Designing a small protein binder for CIA30

An exposed patch of strands and loops poses a chemical problem: a binder must cover its oily side chains without stranding the charged and polar groups among them. The target here was Complex I intermediate-associated protein 30 (CIA30) from Marinicella, or possibly one domain of it. Every structure and binding effect below was computed, and none was measured.

Target sequence: MVTLSSTLIEQPDLYRFNQLQTNQFMIVNDGVMGGKSKSELIINNTSATFSGVVSTENNGGFASVRILWPFNAEDSEGKQLLSIKVNGDGHQYQLRLRTNNSFDGAAYRHTFDTLKGQDTVVTVPLEAFKATFRGRELSDQPALEFGNVKQMGILIAEKQTGPFIIKLNELSLH

Starting binder sequence: MTFMERVEKLFEKSPDASMFVDFYQDVSKDPKLIKEMTEEDKKIFNSFKKYSEKVLKQERKFMGLN

Backbone model:
């Protein structure tokens, strides 16, 4: 679903994260065995800020947020590149895309680096996303098509303990 | 493989939430493994159960599967 504002009429392939509503995202952290990672997503007038603390105590080690795909399927179909503009903290993050309504279905992932306190535009061609299922890369999953994406996610893990912060500015398809 | 050996292998892979849910579901379908659990194993398994039930409920609401 594309959300229109009074100032933006027709940019069906560009989404600004400052338009994100609280019912359009979900925090998912590592609390299965008492893991202590915490995170939040706070929307302000320019961006959505994902921040928190990653802890490996009690077999933890990740923080993540899932965000409903903001584009209509028709506007996403046929696009070849995804760009996301972020302002990070030097940590490495994963962008994840899911094409089904199942929590445990396959995810298409791309890992990217950030520079401390600097705007970065990460551009990812379709073929650069790696399909994963149950923690394994799969070669036999359908090719990713942006028209089939149902949700996106940002995850920090890989033993990057301590405070983290990443500002999500905009998402675009080309 | 014992329950705890499976838990150890899971955490060697730097798991995420969907891997925790998959793990719970796979163990739930193995009655031999459940029968062999120690009391400590059962406590850990129950933690996976509670986590999985919580995140699956949240996901259904989030995806608007009314």
């Amino acid at each position: 679903m594309v959300t229109l504002s009074s100032t933006l009429i027709e940019q069906p392939d560009l989404y600004r994260f400052n338009q994100l509503q609280t019912n359009q995202f979900m925090i998912v952290n590592d609390g299965v065995m008492g893991g202590k990672s915490k995170s939040e997503l706070i929307i302000n007038n320019t961006s959505a800020t994902f921040s928190g603390v990653v802890s490996t105590e009690n077999n933890g080690g990740f923080a993540s947020v899932r965000i409903l795909w903001p584009f209509n399927a028709e506007d996403s179909e046929g696009k070849q590149l995804l760009s996301i503009k972020v302002n990070g903290d030097g940590h490495q993050y994963q962008l994840r895309l899911r094409t089904n309504n199942s929590f445990d279905g396959a995810a298409y992932r791309h890992t990217f680096d950030t520079l401390k306190g600097q705007d970065t535009v990460v551009t990812v061609p379709l073929e650069a996303f790696k399909a994963t299922f149950r923690g394994r890369e799969l070669s036999d999953q359908p090719a990713l098509e942006f028209g089939n994406v149902k949700q996106m996610g940002i995850l920090i893990a890989e033993k990057q303990t301590g405070p983290f912060i990443i500002k999500l500015n905009e998402l675009s398809l080309h | 493989m014992t329950f705890m050996e499976r838990v150890e292998k899971l955490f060697e892979k730097s798991p995420d939430a969907s891997m925790f849910v998959d793990f719970y579901q796979d163990v739930s379908k193995d009655p031999k493994l459940i029968k062999e659990m120690t009391e400590e194993d059962k406590k850990i398994f129950n933690s996976f159960k509670k986590y999985s039930e919580k995140v699956l409920k949240q996901e259904r609401k989030f995806m608007g599967l009314n």

The starting design, a helical minibinder of 66 residues, could not be placed on the target with confidence. A script made each variant by mutating the incumbent, the best design so far, and the mutations were kept only if the variant outranked it.

1. For binding to the target, changing aspartate 16 to glutamine, phenylalanine 20 to leucine, glutamine 25 to serine and tyrosine 51 to proline was predicted to be detrimental. Neither design had a reliable pose, so contacts could not explain why. Proline disrupts helices, which made position 51, in helix 4, one suspect.

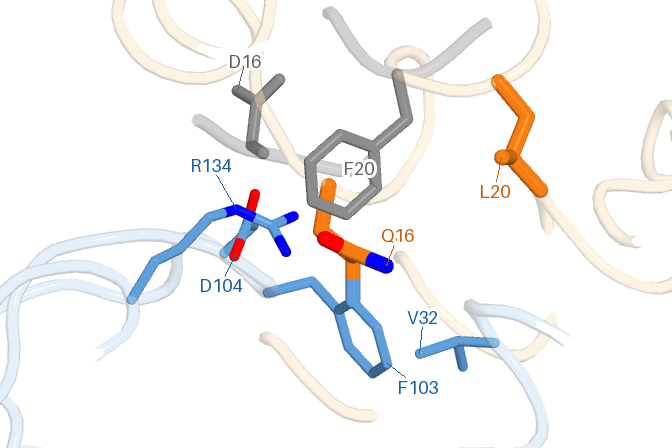
Aspartate 16 to glutamine and phenylalanine 20 to leucine with target Val32, Phe103, Asp104 and Arg134, the old binder laid onto the new pose (old side chains gray, new orange, target blue). In every panel, a dashed line is a polar contact in that particular model; a bond that most other predictions lack is treated as absent in the text.

2. As for valine 7 to tyrosine, the binder ended up binding better in the prediction. A credible pose emerged, with the new tyrosine in helix 1 hydrogen bonding to target Asn59. Valine has neither the reach nor a polar tip for such a bond, which may have helped settle the binder. This variant became the incumbent.

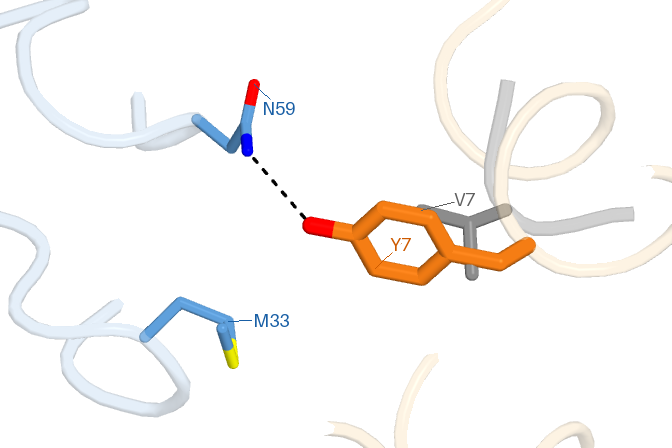
Valine 7 to tyrosine, with target Met33 and Asn59.

3. For the binder in complex with the target, changing alanine 17 to leucine, phenylalanine 20 to asparagine and phenylalanine 62 to isoleucine sharply reduced predicted affinity. The pose became uncertain. In helix 2, Ala17 had nestled against target Phe62 and Phe103, and Phe20 against target Asp30, Val32 and Phe62. The binder's own Phe62, in helix 4, had covered target Gln24 to Met26 and Arg66 to Leu68. Crowding, lost oily surface or altered shape could each have contributed.

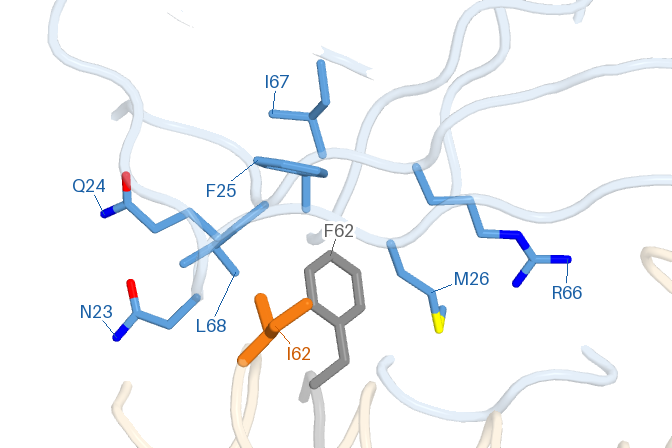
Phenylalanine 62 to isoleucine, with target Phe25, Met26, Arg66 and Leu68.

4. Phenylalanine 20 to tyrosine was detrimental to predicted binding. Adding just a hydroxyl to the ring that lay against target Asp30, Val32 and Phe62 left no dependable pose. The old contacts did not reveal why this incumbent accommodated it poorly.

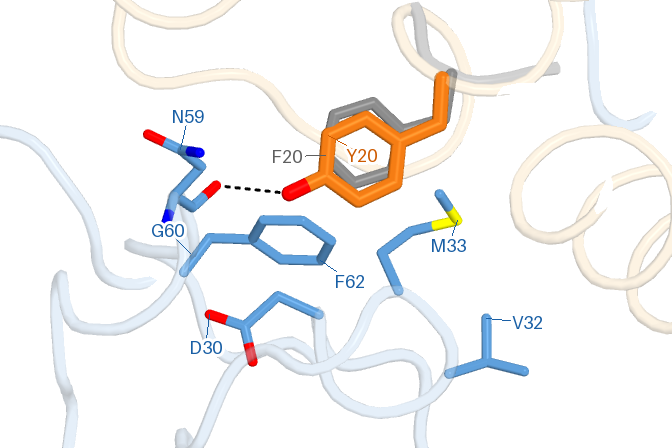
Phenylalanine 20 to tyrosine, with target Asp30, Val32 and Phe62.

5. With phenylalanine 11 to leucine, the binder was expected to bind worse. The helix 1 ring had rested on target Asn59, and without it the placement became doubtful. Leucine is also hydrophobic, so the ring's size or flat face probably mattered.

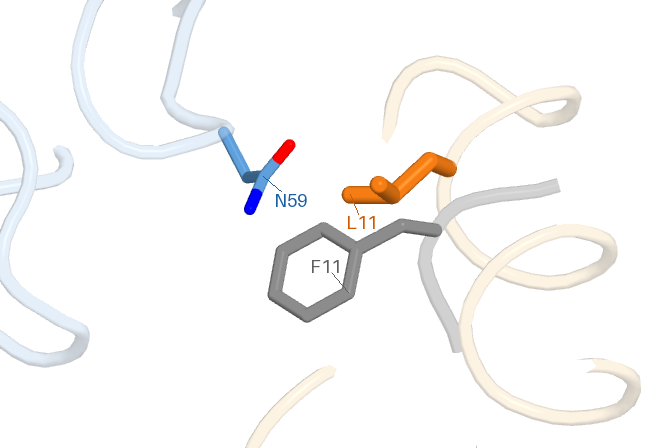
Phenylalanine 11 to leucine, with target Asn59.

6. Valine 55 to glutamate was an affinity-reducing change in the model. Val55, in helix 4, had leaned on target Phe103, and the variant lacked a clear pose. Burying a carboxylate against an aromatic ring strips away water with little compensation, a likely cost here.

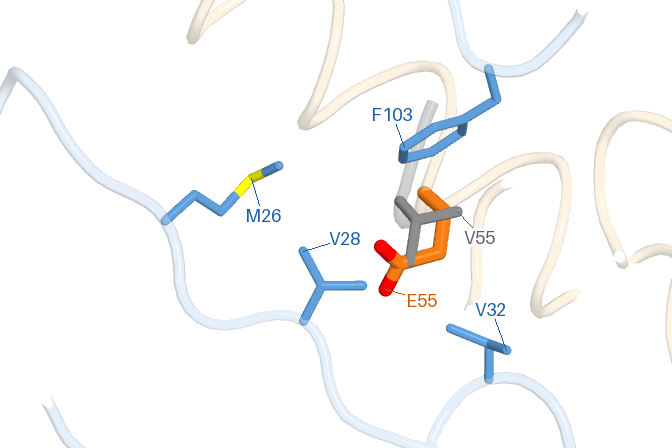
Valine 55 to glutamate, with target Met26, Val28, Val32 and Phe103.

7. Changing serine 18 to glutamine, aspartate 22 to histidine, phenylalanine 62 to tyrosine and methionine 63 to glutamine was predicted to be detrimental. No convincing pose remained. Ser18 had hydrogen bonded to target Arg66, Arg98 and the Phe103 backbone, while Asp22 lay against target Asp104 and Arg134. Binder Phe62 and Met63 had both touched target Leu68, so added polarity may have hurt there, though no mutation was isolated.

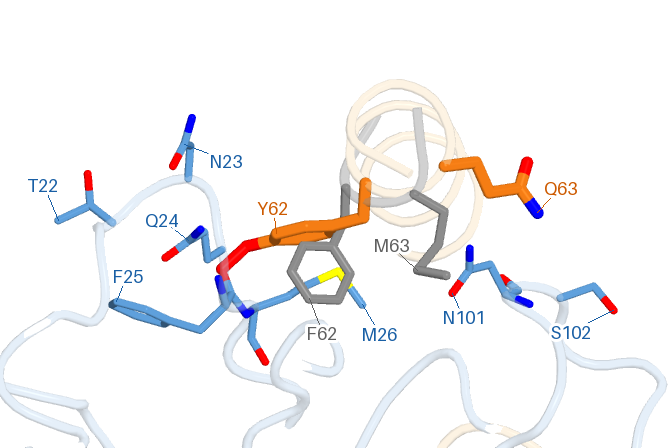
Phenylalanine 62 to tyrosine and methionine 63 to glutamine, with target Gln24, Phe25 and Met26.

8. As for glutamine 25 to glutamate, tyrosine 51 to phenylalanine, phenylalanine 62 to tyrosine and asparagine 66 to histidine, the binder ended up with much worse predicted binding. Its position was no longer well defined. Tyr51 had lain on target Gly31 and Val32 and hydrogen bonded to the Asn29 backbone, which a phenylalanine side chain cannot do. Gln25 had grazed target Asp104, so a negative charge risked repulsion, whereas Asn66 had no regular partner. The cause remained unresolved.

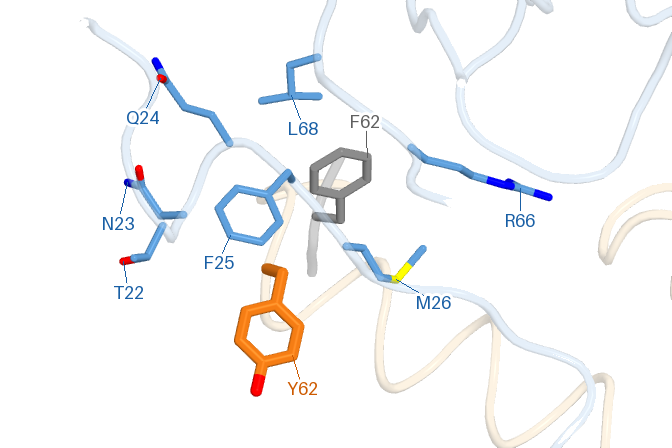
Phenylalanine 62 to tyrosine, with target Phe25, Met26, Arg66 and Leu68.

9. Changing glutamate 8 to aspartate, phenylalanine 62 to leucine and leucine 65 to isoleucine greatly enhanced predicted affinity. Leu62 kept the ring's contacts with target Gln24, Phe25, Met26, Arg66 and Leu68, giving up Ile67. Ile65, in the tail, newly reached target Asn101, and binder Met63 gained contact with target Gln151. Position 8 stayed off the interface. A smaller side chain at 62 may have let helix 4 seat better, but the credit belonged to the set, and all three were carried forward.

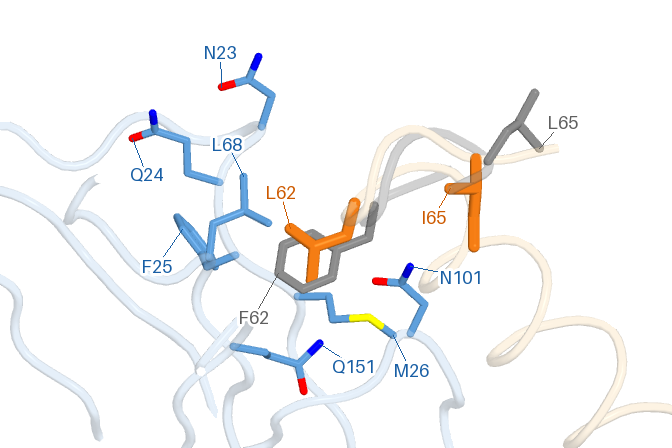
Phenylalanine 62 to leucine and leucine 65 to isoleucine, with target Phe25, Met26, Leu68 and Asn101.

10. For binding to the target, changing alanine 17 to glutamate, phenylalanine 48 to asparagine, valine 55 to isoleucine and leucine 62 to tyrosine was computed to be highly detrimental. The pose became unreliable. Glutamate brought charge where Ala17 had met target Phe62 and Phe103, and asparagine removed the helix 4 ring covering target Val32 and Met33. Either could have been costly, as could extra bulk at 55 or 62.

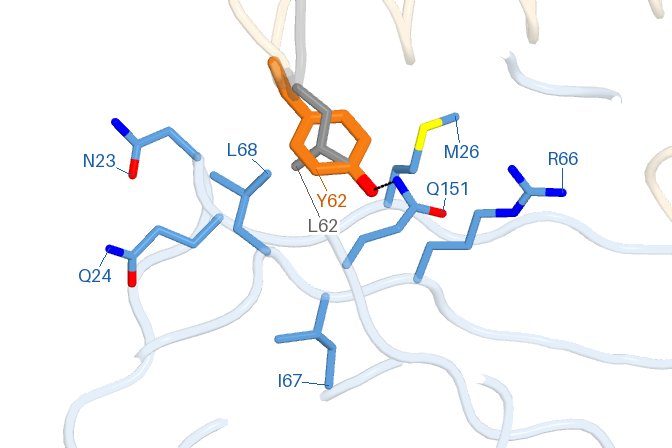
Leucine 62 to tyrosine, with target Gln24, Met26, Arg66 and Leu68.

11. With serine 14 to glutamine, the binder was predicted to bind better. This loop position had made no lasting contact, but the longer glutamine reached target Gly61. Meanwhile, binder Ser18 lost its hydrogen bonds to target Arg66, Arg98 and the Phe103 backbone, so those bonds appeared dispensable. The contacts only partly explained the gain, and Gln14 joined the incumbent.

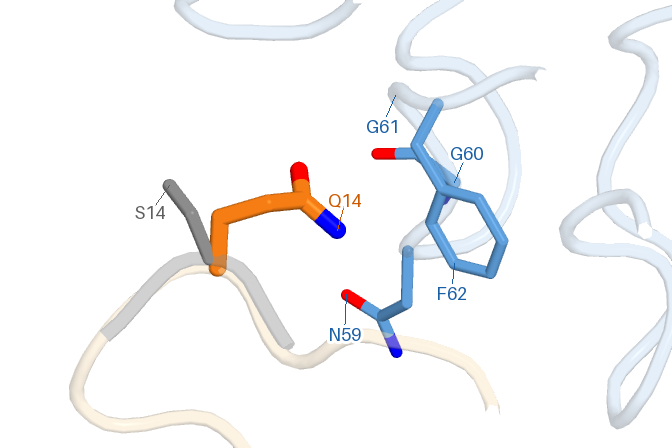
Serine 14 to glutamine, with target Asn59, Gly60, Gly61 and Phe62.

12. Changing aspartate 26 to glycine, serine 47 to proline and leucine 56 to glycine strongly reduced modelled affinity. No trustworthy pose was found. Asp26 had formed a salt bridge with target Arg134, Leu56 had pressed on target Phe103, and Ser47 had only brushed target Val32 and Met33. Glycine and proline also destabilize helices, so the fold itself may have suffered.

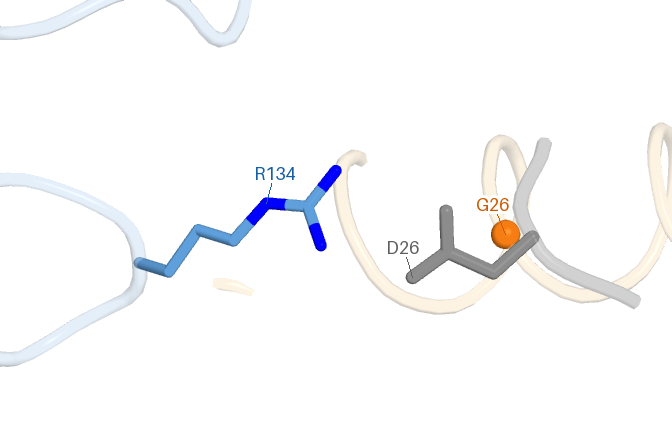
Aspartate 26 to glycine with target Arg134, the variant laid onto the earlier design's pose.

13. Changing aspartate 22 to leucine, phenylalanine 48 to glutamate, tyrosine 51 to methionine and methionine 63 to leucine was very detrimental to predicted binding. The placement was again uncertain. Asp22 had paired with target Arg134, despite the like charge of target Asp104 nearby, and Met63 had touched target Leu68, Lys150 and Gln151. Losing the salt bridge, or both rings over target Val32, could plausibly account for the drop.

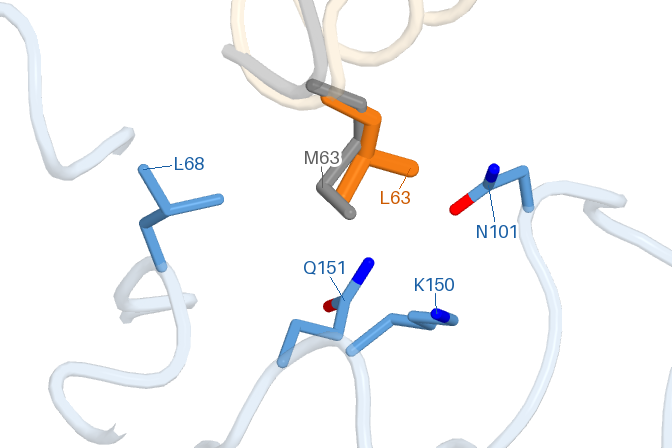
Methionine 63 to leucine, with target Leu68, Lys150 and Gln151.

14. As for tyrosine 7 to methionine, phenylalanine 11 to tyrosine, alanine 17 to leucine and phenylalanine 48 to leucine, the binder was expected to bind far worse. The model could not place it securely. Tyr7 had by now only skimmed target Met33 and Asn59, while Phe11 still rested on the latter. Leucine may have been too large at 17, against target Phe62 and Phe103, or too small at 48, over target Val32 and Met33.

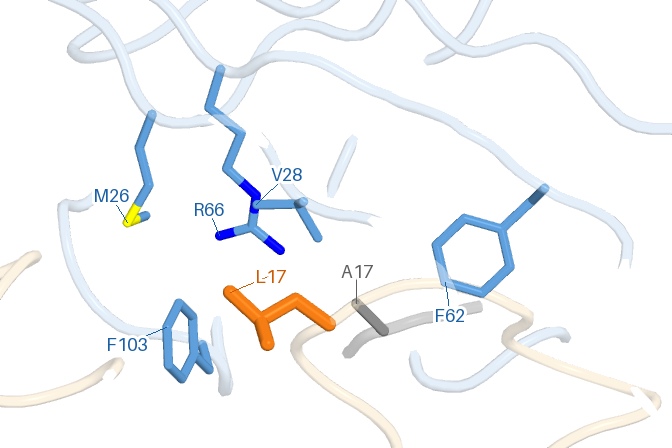
Alanine 17 to leucine, with target Phe62, Arg66 and Phe103.

15. Phenylalanine 20 to tyrosine, made on the current incumbent, caused a large reduction in predicted affinity. The ring still met target Asp30, Val32 and Phe62, and gained a hydrogen bond to the target's Asn59 backbone. However, binder Val21 and Asp22 lost their packing against target Asp104. In this setting, the hydroxyl may have shifted helix 2 at a cost the new bond did not repay.

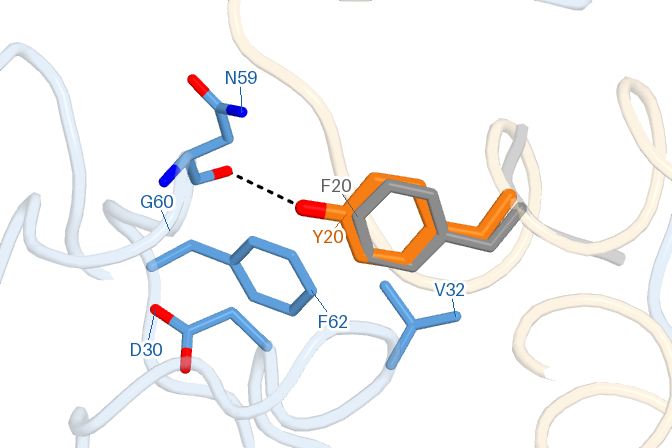
Phenylalanine 20 to tyrosine, with target Asp30, Val32, Asn59 and Phe62.

16. For binding to the target, changing proline 15 to alanine, phenylalanine 20 to isoleucine, glutamate 59 to valine and leucine 62 to isoleucine was predicted to be severely detrimental. The pose was left in doubt. Binder Glu59 had formed a salt bridge with target Arg66, hydrogen bonded to Gln151 and touched Phe103, and valine could replace neither polar interaction. Pro15 had scarcely met target Phe62. The isoleucines, which branch close to the backbone, may also have fitted poorly.

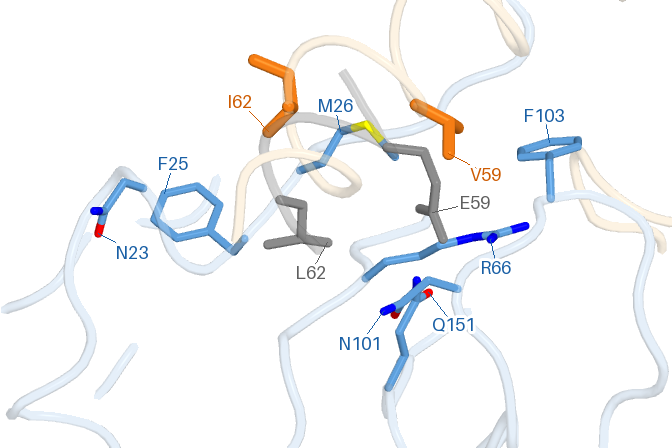
Leucine 62 to isoleucine and glutamate 59 to valine, with target Met26, Arg66, Phe103 and Gln151.

17. With glutamate 39 to lysine, the binder ended up with about the same predicted binding. Neither side chain at this helix 4 position held any steady contact with the target, which probably explained why reversing the charge mattered so little. The incumbent stayed.

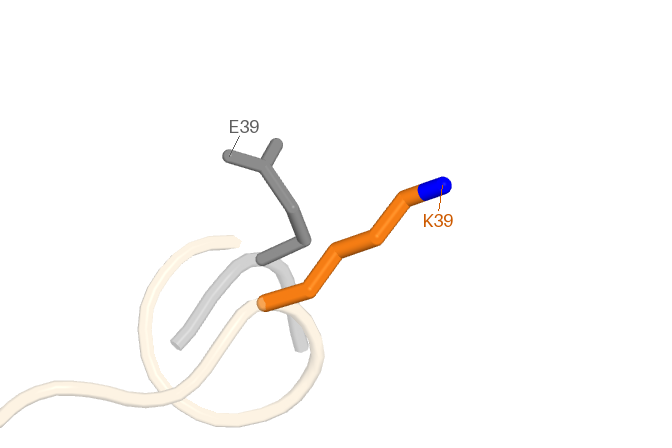
Glutamate 39 to lysine, with no target residue near enough to draw.

18. Changing tyrosine 7 to valine, phenylalanine 20 to tyrosine, glutamate 39 to lysine and isoleucine 65 to glutamate enhanced predicted affinity. Tyr20 kept its packing on target Asp30, Val32 and Phe62, now without the Asn59 hydrogen bond. Val7 just grazed target Met33, which binder Phe11 newly contacted, and Lys39 remained off the interface. Glu65 gave up target Asn101, Gln14 left target Gly61, and Lys13 approached the like-charged target Arg136. These contacts did not readily explain the gain. Tyr20 had lost twice alone, so its effect probably depended on its companions; the smaller Val7 perhaps made room. All four mutations were kept.

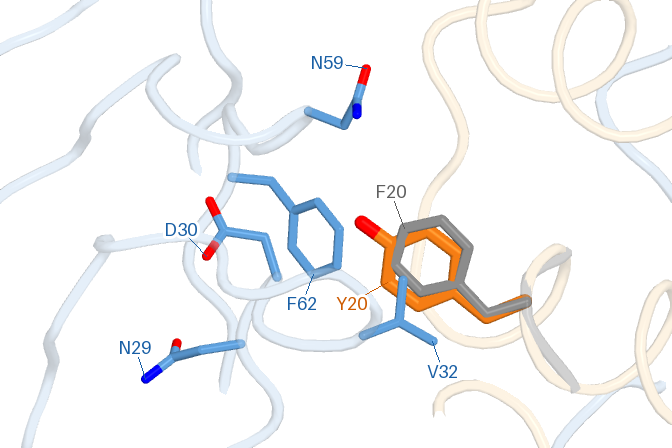
Phenylalanine 20 to tyrosine, with target Asp30, Val32, Asn59 and Phe62.

Variant 18 was the best design overall, with a confidently modelled interface and far better predicted binding than the start. It differed from the starting sequence at Asp8, Gln14, Tyr20, Lys39, Leu62 and Glu65.

Final binder sequence: MTFMERVDKLFEKQPDASMYVDFYQDVSKDPKLIKEMTKEDKKIFNSFKKYSEKVLKQERKLMGEN

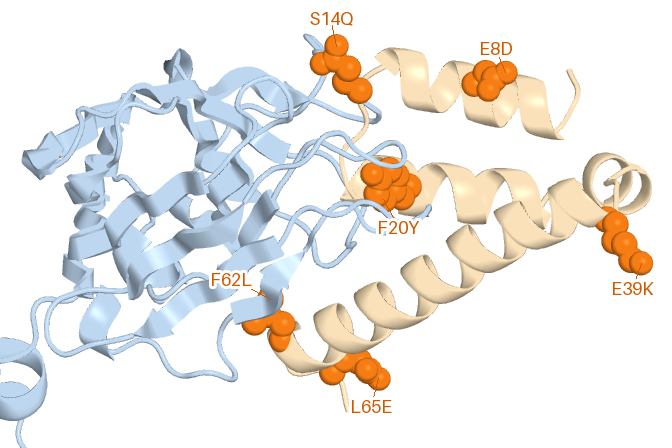
The whole final complex, with the target pale blue, the binder pale orange and side chains that differ from the start as orange spheres.

The predictions favored a hydrophobic face built mainly from helices 2 and 4. Target Phe103 was covered by small or aliphatic side chains at binder positions 17, 21, 55 and 56. The target loop from Asn29 to Met33 took aromatic rings at 11, 20, 48 and 51, with Tyr51 also bonding to its backbone. The strands bearing target Met26 and Leu68 suited leucine at 62 and methionine at 63. Around this face, binder carboxylates met target arginines: Asp16 with Arg96, Asp22 and Asp26 with Arg134, and Glu59 with Arg66. Many of these preferences rested on contacts or grouped mutations rather than isolated changes.

The predictions disfavored charge at 55, leucine at 11, and tyrosine at 20 introduced alone. Less certainly, they argued against enlarging Ala17, replacing Phe48, putting tyrosine or isoleucine at 62, removing the salt-bridging acids, and placing glycine or proline within helices. Above all, they favored preserving the packing across this face over adding any single hydrogen bond.